# Editing a nanobody against a Pseudomonadota lysozyme

A methionine, the very first residue of the target chain, marks this binding site on a lysozyme from Pseudomonadota. The site combines both ends of that chain with nearby helices, and the binder is a nanobody (VHH).

Target sequence: MNIPIETIRQALGLLPAKMAGCRAMTMIIAIGLQESGFLARRQYGNGPARGFWQFERDGGVKGVMEHPATTSYAAAICLQRGVPFQRSKVWAALETDDVLAVVFARLLLWSDPKPLPALTEQSAAWSLYARTWRPGKPHPEKWPECHANALSALA

Starting nanobody: QVQLQESGGGLVQAGGSLRLSCAASGYIVSKRFTGWYRQAPGKEREFVAAITSRGITVYADSVKGRFTISRDNAKNTVYLQMNSLKPEDTAVYYCAAKNRRSLRWSYWGQGTQVTVSS

Every structure here, like every gain, loss or tie, is computed rather than measured. Residues are numbered sequentially along each chain, not by an antibody scheme. Edits are always to the nanobody, and each trial is compared with the baseline, the best design so far. Edits carry forward only where stated.

## Trial 1: Y59F and L103E

In CDR2, Y59 hydrogen-bonds through its backbone to target Q122. In CDR3, L103 pairs backbones with target M1 and rests against M1, N2, I3 and F38. What do Y59F and L103E do?

Prediction: Predicted binding is greatly reduced, and no reliable pose emerges. A charge at 103 probably suits its largely nonpolar surroundings poorly, though neither edit is tested alone.

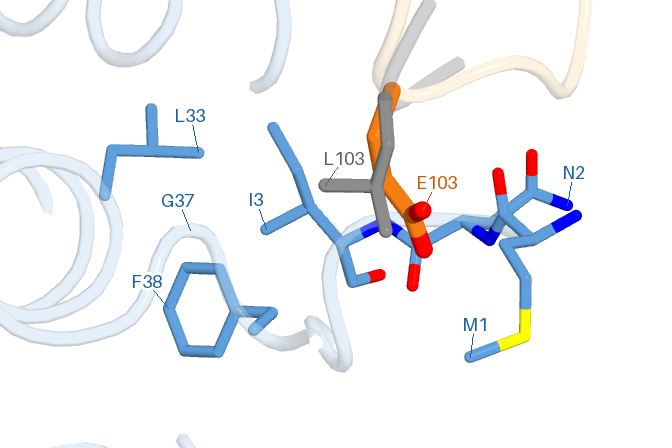
L103E overlaid on the baseline pose near target M1, I3 and F38, with the old side chain gray, the new one orange and target residues blue. The close-ups each come from a single predicted structure, whose polar contacts are dashed; the text follows the consensus of the predictions, so the two can differ.

## Trial 2: T34S and R54N

T34 in CDR1 has no lasting target contact, while R54 in CDR2 lies against the target's last residue, A155. How do T34S and R54N fare?

Prediction: The pair greatly improves predicted binding and joins the baseline. N54 still meets A155 and S34 gains no steady partner, so the contacts leave the gain unexplained.

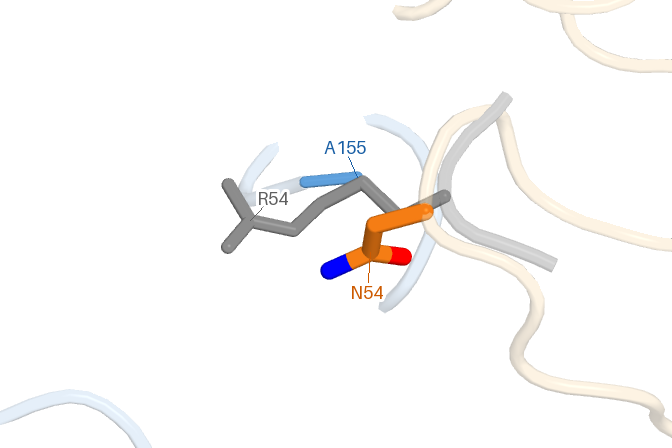
R54N beside target A155.

## Trial 3: K98I and R100K

In CDR3, K98 hydrogen-bonds to target N149, and R100 to target S152, A153 and A155. What follows from K98I and R100K?

Prediction: Predicted binding is sharply reduced, with no dependable placement of the nanobody. Isoleucine's side chain cannot form hydrogen bonds, which may matter beside this polar stretch of helix.

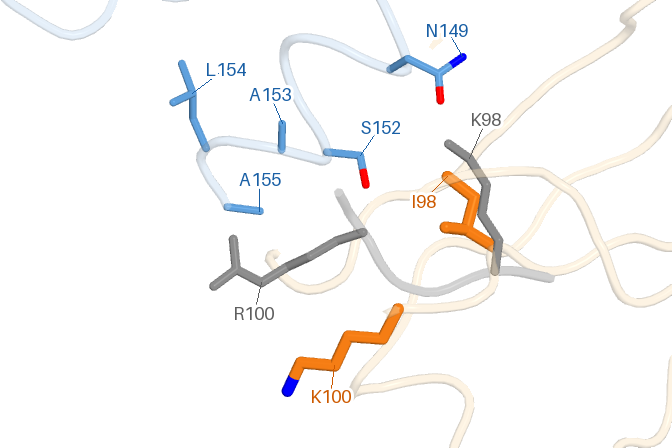
K98I and R100K overlaid on the baseline pose near target N149, S152, A153 and A155.

## Trial 4: T52R and Y59N

T52 in CDR2 sits against target L151 and S152, and Y59's backbone bonds to target Q122. What happens with T52R and Y59N?

Prediction: The result is much reduced predicted binding and an uncertain pose. Arginine may be too long for a position so close to the helix.

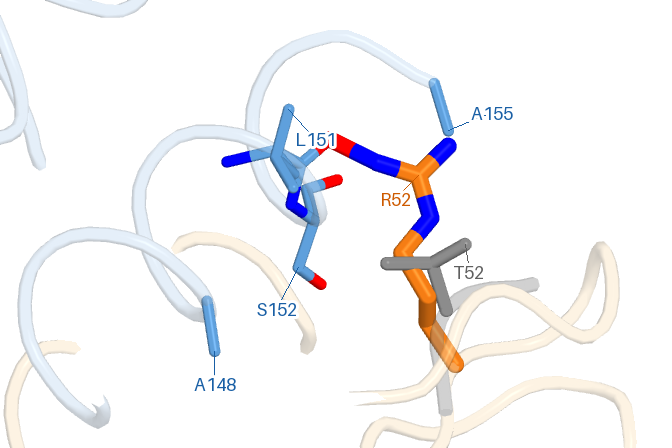
T52R with target A148, L151, S152 and A155.

## Trial 5: Y59P and L103R

Y59 and L103 make backbone hydrogen bonds to target Q122 and M1, respectively. How does the design respond to Y59P and L103R?

Prediction: Predicted binding is strongly reduced, and no trustworthy pose is found. Proline removes a backbone hydrogen-bond donor, while arginine brings charge toward target I3 and F38. Either could be responsible.

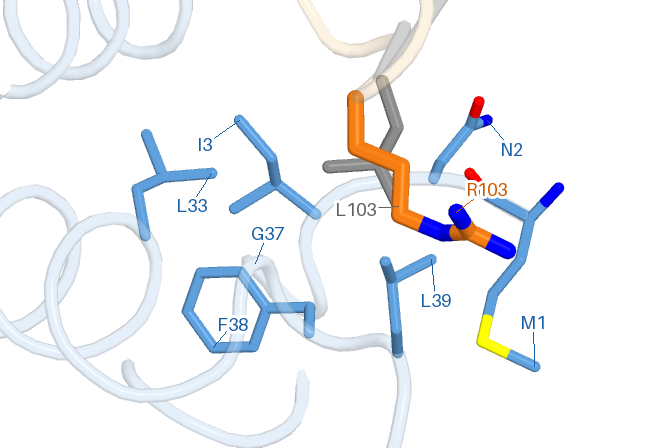
L103R with target M1, I3, L33 and F38.

## Trial 6: F33D and L103I

F33 in CDR1 covers target A148, N149 and S152, while L103 touches the target's first three residues and F38. What comes of F33D and L103I?

Prediction: Together they greatly reduce predicted binding, leaving the pose unresolved. Isoleucine preserves nonpolar character, so the cost of burying aspartate against the helix seems the likelier cause.

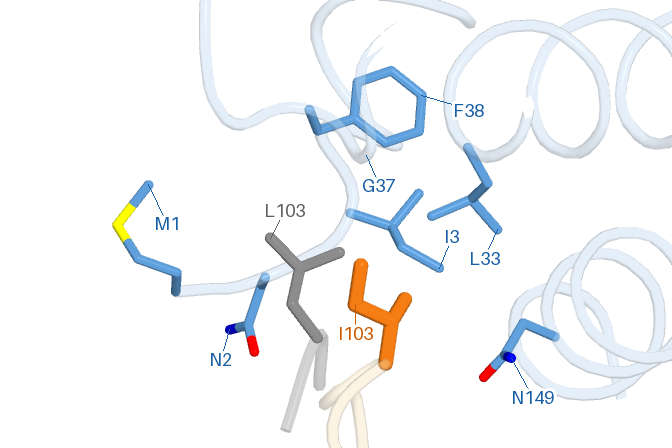
L103I overlaid on the baseline pose near target M1, I3, L33 and F38.

## Trial 7: R100K and S102A

R100 bonds to target S152, A153 and A155, while S102, also in CDR3, only grazes target M1, N2 and N149. What do R100K and S102A change?

Prediction: Predicted binding is improved, and both edits carry forward. K100 keeps hydrogen bonds to all three partners and now rests against A155, while A102 brushes M1 and N2. Lysine may fit the chain end more snugly, but alanine could also contribute.

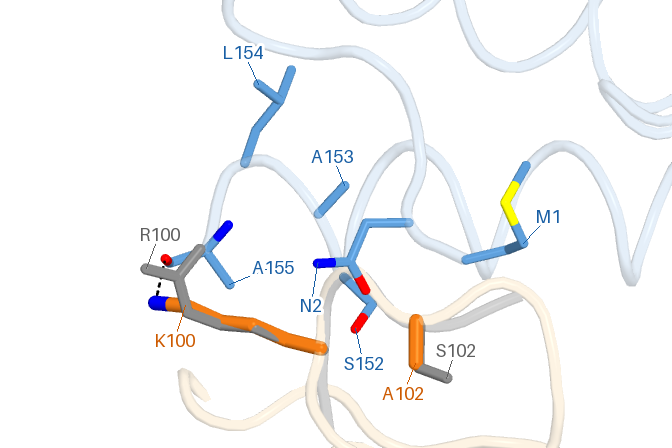
R100K and S102A with target M1, N2, S152, A153 and A155.

## Trial 8: N54G and K100R

N54 and K100 both lean on target A155, and K100 also bonds to S152, A153 and A155. What is the effect of N54G and K100R?

Prediction: Predicted binding is greatly reduced. G54 scarcely reaches A155, and R100 bonds to its backbone without packing against it. Binder V58 also loses contact with target P144. A looser fit around the target's last residue is a plausible cause.

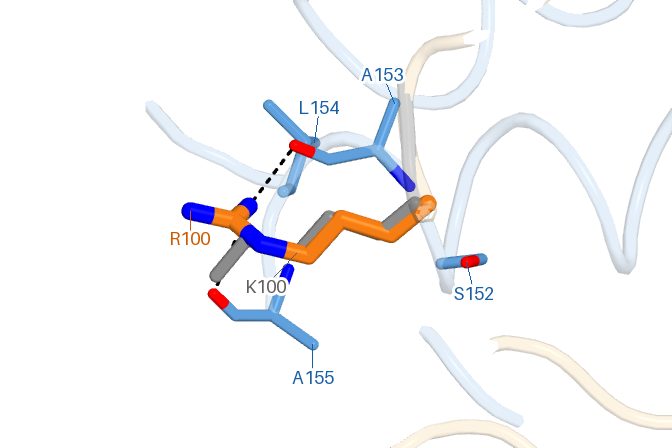
K100R with target S152, A153, L154 and A155.

## Trial 9: S53K and I56M

In CDR2, S53 skims target A155, and I56 lightly touches target T120 and L151. Where do S53K and I56M lead?

Prediction: Predicted binding is essentially unchanged, so the baseline stays. K53 remains marginal, while M56 settles against target L119 and L151. Extra contact at this apparent rim brings no clear benefit.

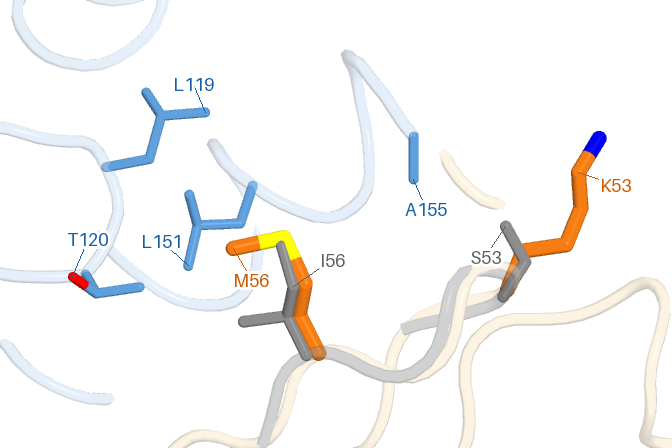
S53K and I56M with target L119, T120, L151 and A155.

## Trial 10: T52S and L103Y

T52 meets target L151 and S152, and L103 nestles among target M1, N2, I3 and F38. How do T52S and L103Y perform?

Prediction: They leave predicted binding far lower, without a reliable pose. Serine gives up a methyl group that may aid packing, and tyrosine may crowd the space at 103.

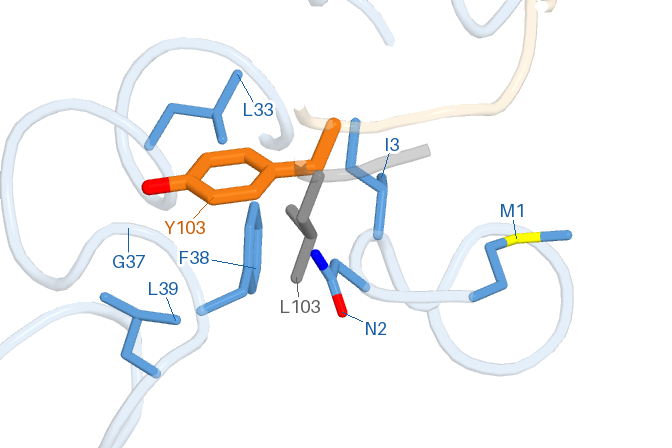
L103Y with target M1, I3, L33 and F38.

## Trial 11: Y59F and L103I

In this baseline, Y59 only brushes target Q122 and P144, while L103 still contacts target M1, N2, I3 and F38. What results from Y59F and L103I?

Prediction: Predicted binding is reduced. Both new residues keep the same partners, and binder I56 gains packing against target L151, so the contacts do not explain the loss.

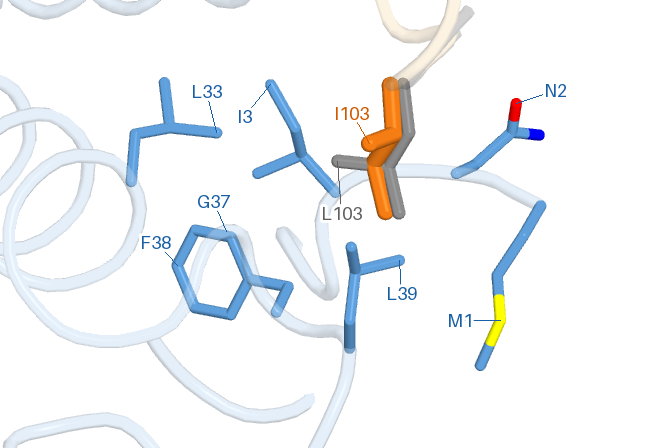
L103I with target M1, N2, I3 and F38.

## Trial 12: T52Y and K100T

T52 lies against target L151 and S152, and K100 bonds to target S152, A153 and A155. What happens with T52Y and K100T?

Prediction: No convincing pose appears, and predicted binding is heavily reduced. Tyrosine could collide with the helix, and threonine may be too short to reach A155.

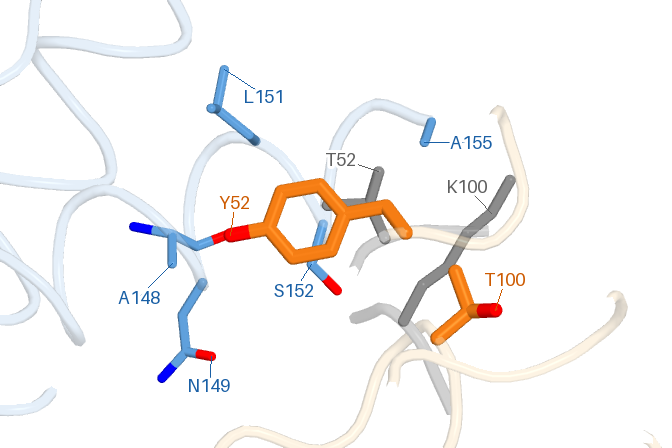
T52Y and K100T with target A148, L151, S152 and A155.

## Trial 13: F33T and L103I

F33 spreads over target A148, N149 and S152, and L103 contacts target M1, N2, I3 and F38. How do F33T and L103I fare?

Prediction: This pair improves predicted binding and enters the baseline. T33 packs against S152 and hydrogen-bonds to it, while I103 keeps leucine's contacts and adds target L33.

Elsewhere in the binder, K98 shifts its hydrogen bond from target N149 to S152, F47 gains contact with target A148, and Y59 regains its bond to target Q122. R101 loses its bond to target A153. A small, neutral hydroxyl side chain at 33 plausibly suits S152, though neither edit can take sole credit.

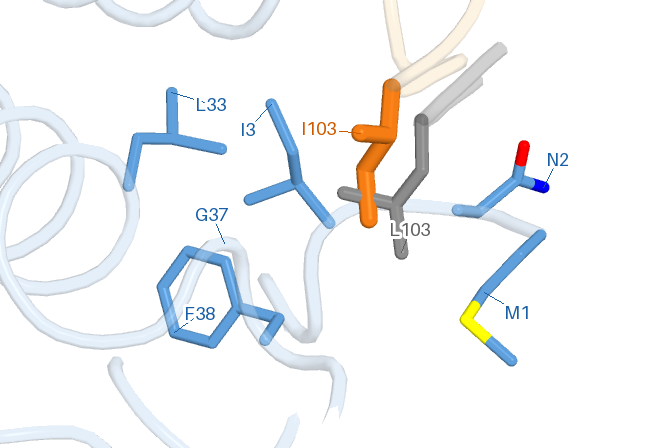
L103I with target M1, I3, L33 and F38.

## Trial 14: N54D and Y59L

N54 rests on target A155, and Y59's backbone bonds to target Q122. What do N54D and Y59L bring?

Prediction: Predicted binding is about unchanged, and neither edit is kept. D54 still meets A155, while L59 loses the bond and only grazes target Q122 and P144. Aspartate's similar size may preserve the fit, and the Q122 bond appears dispensable here.

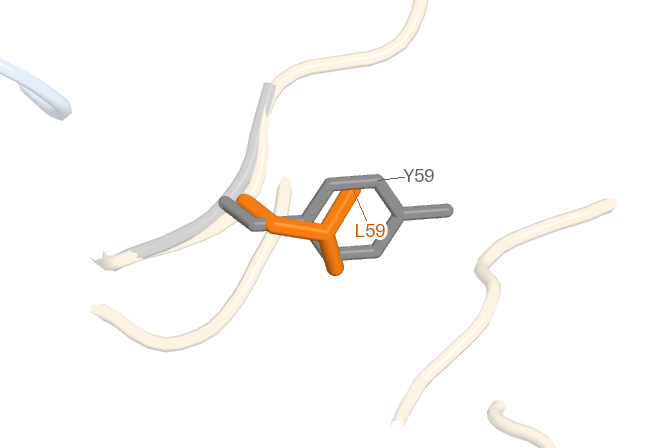
Y59L, with no target residue near enough to draw.

## Trial 15: T33E and R101D

T33 bonds to target S152. R101 in CDR3 pairs backbones with target I3, touches I5 and A153, and forms a salt bridge with E6, close to the target's positive R9. What follows from T33E and R101D?

Prediction: Predicted binding is greatly reduced, and the pose becomes uncertain. Aspartate may be repelled by E6 despite the nearby R9, and glutamate may fit poorly against the helix.

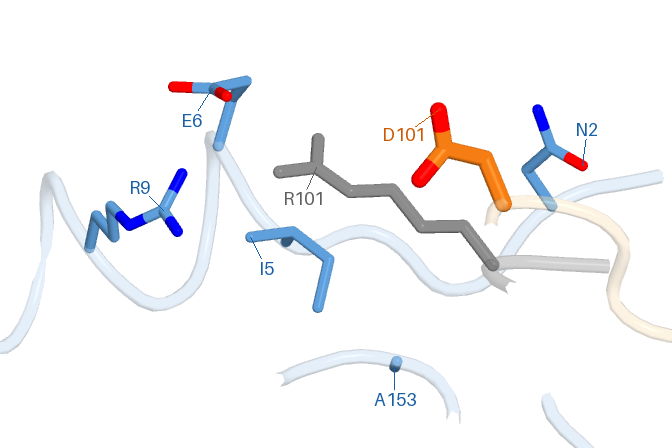
R101D overlaid on the baseline pose near target I5, E6, R9 and A153.

## Trial 16: V58A and Y59F

V58 in CDR2 touches target P144 and A148, and Y59's backbone bonds to target Q122. What is the effect of V58A and Y59F?

Prediction: The edits reduce predicted binding. F59 keeps the bond, but A58 packs only against A148. Lost contact with P144 may contribute, as may the missing tyrosine hydroxyl.

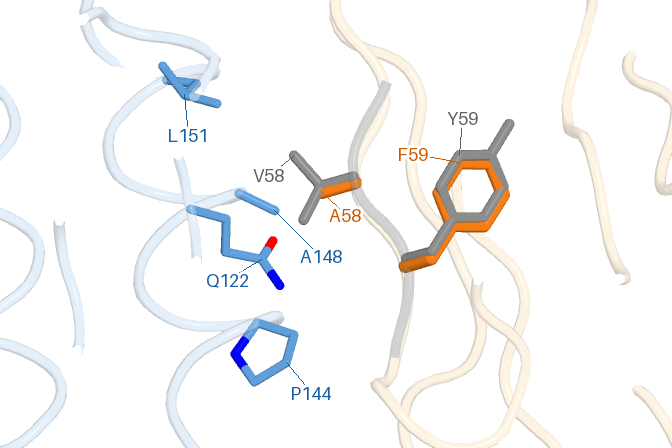
V58A and Y59F with target Q122, P144, A148 and L151.

## The design with F33T, T34S, R54N, R100K, S102A and L103I

The best design comes from trial 13. Its predicted binding is greatly improved over the start, and its interface is modelled with confidence.

Final nanobody: QVQLQESGGGLVQAGGSLRLSCAASGYIVSKRTSGWYRQAPGKEREFVAAITSNGITVYADSVKGRFTISRDNAKNTVYLQMNSLKPEDTAVYYCAAKNKRAIRWSYWGQGTQVTVSS

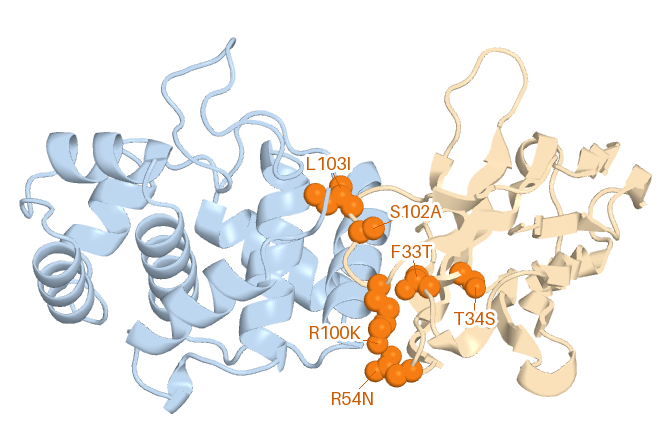
The final complex, with the target pale blue, the nanobody pale orange and side chains that differ from the start as orange spheres.

## What this target wants

At the target's N-terminus, the predictions favor leucine or isoleucine at binder position 103, pairing backbones with target M1 and packing against I3 and F38. Nearby, binder R101 supplies a positive partner for target E6.

Along the target's last helix, they favor compact, neutral side chains at binder positions 33 and 52, threonine in both cases, with K98 as a hydrogen-bond donor. Binder F47 and V58 give target P144 and A148 nonpolar cover, and Y37 bonds to target E145, although framework residues F47 and Y37 are never varied. Around target A155, the favored combination is lysine at binder 100 with asparagine, or perhaps aspartate, at 54.

The predictions argue against charged or aromatic residues at binder 103, acids at 33 or 101, bulk at 52, and trimming 54 to glycine or 58 to alanine. Every design with Y59F also loses ground. Because all edits come in pairs, these preferences are inferences: R100K and L103I each appear in both improved and reduced predictions, so an edit is best judged together with its partner.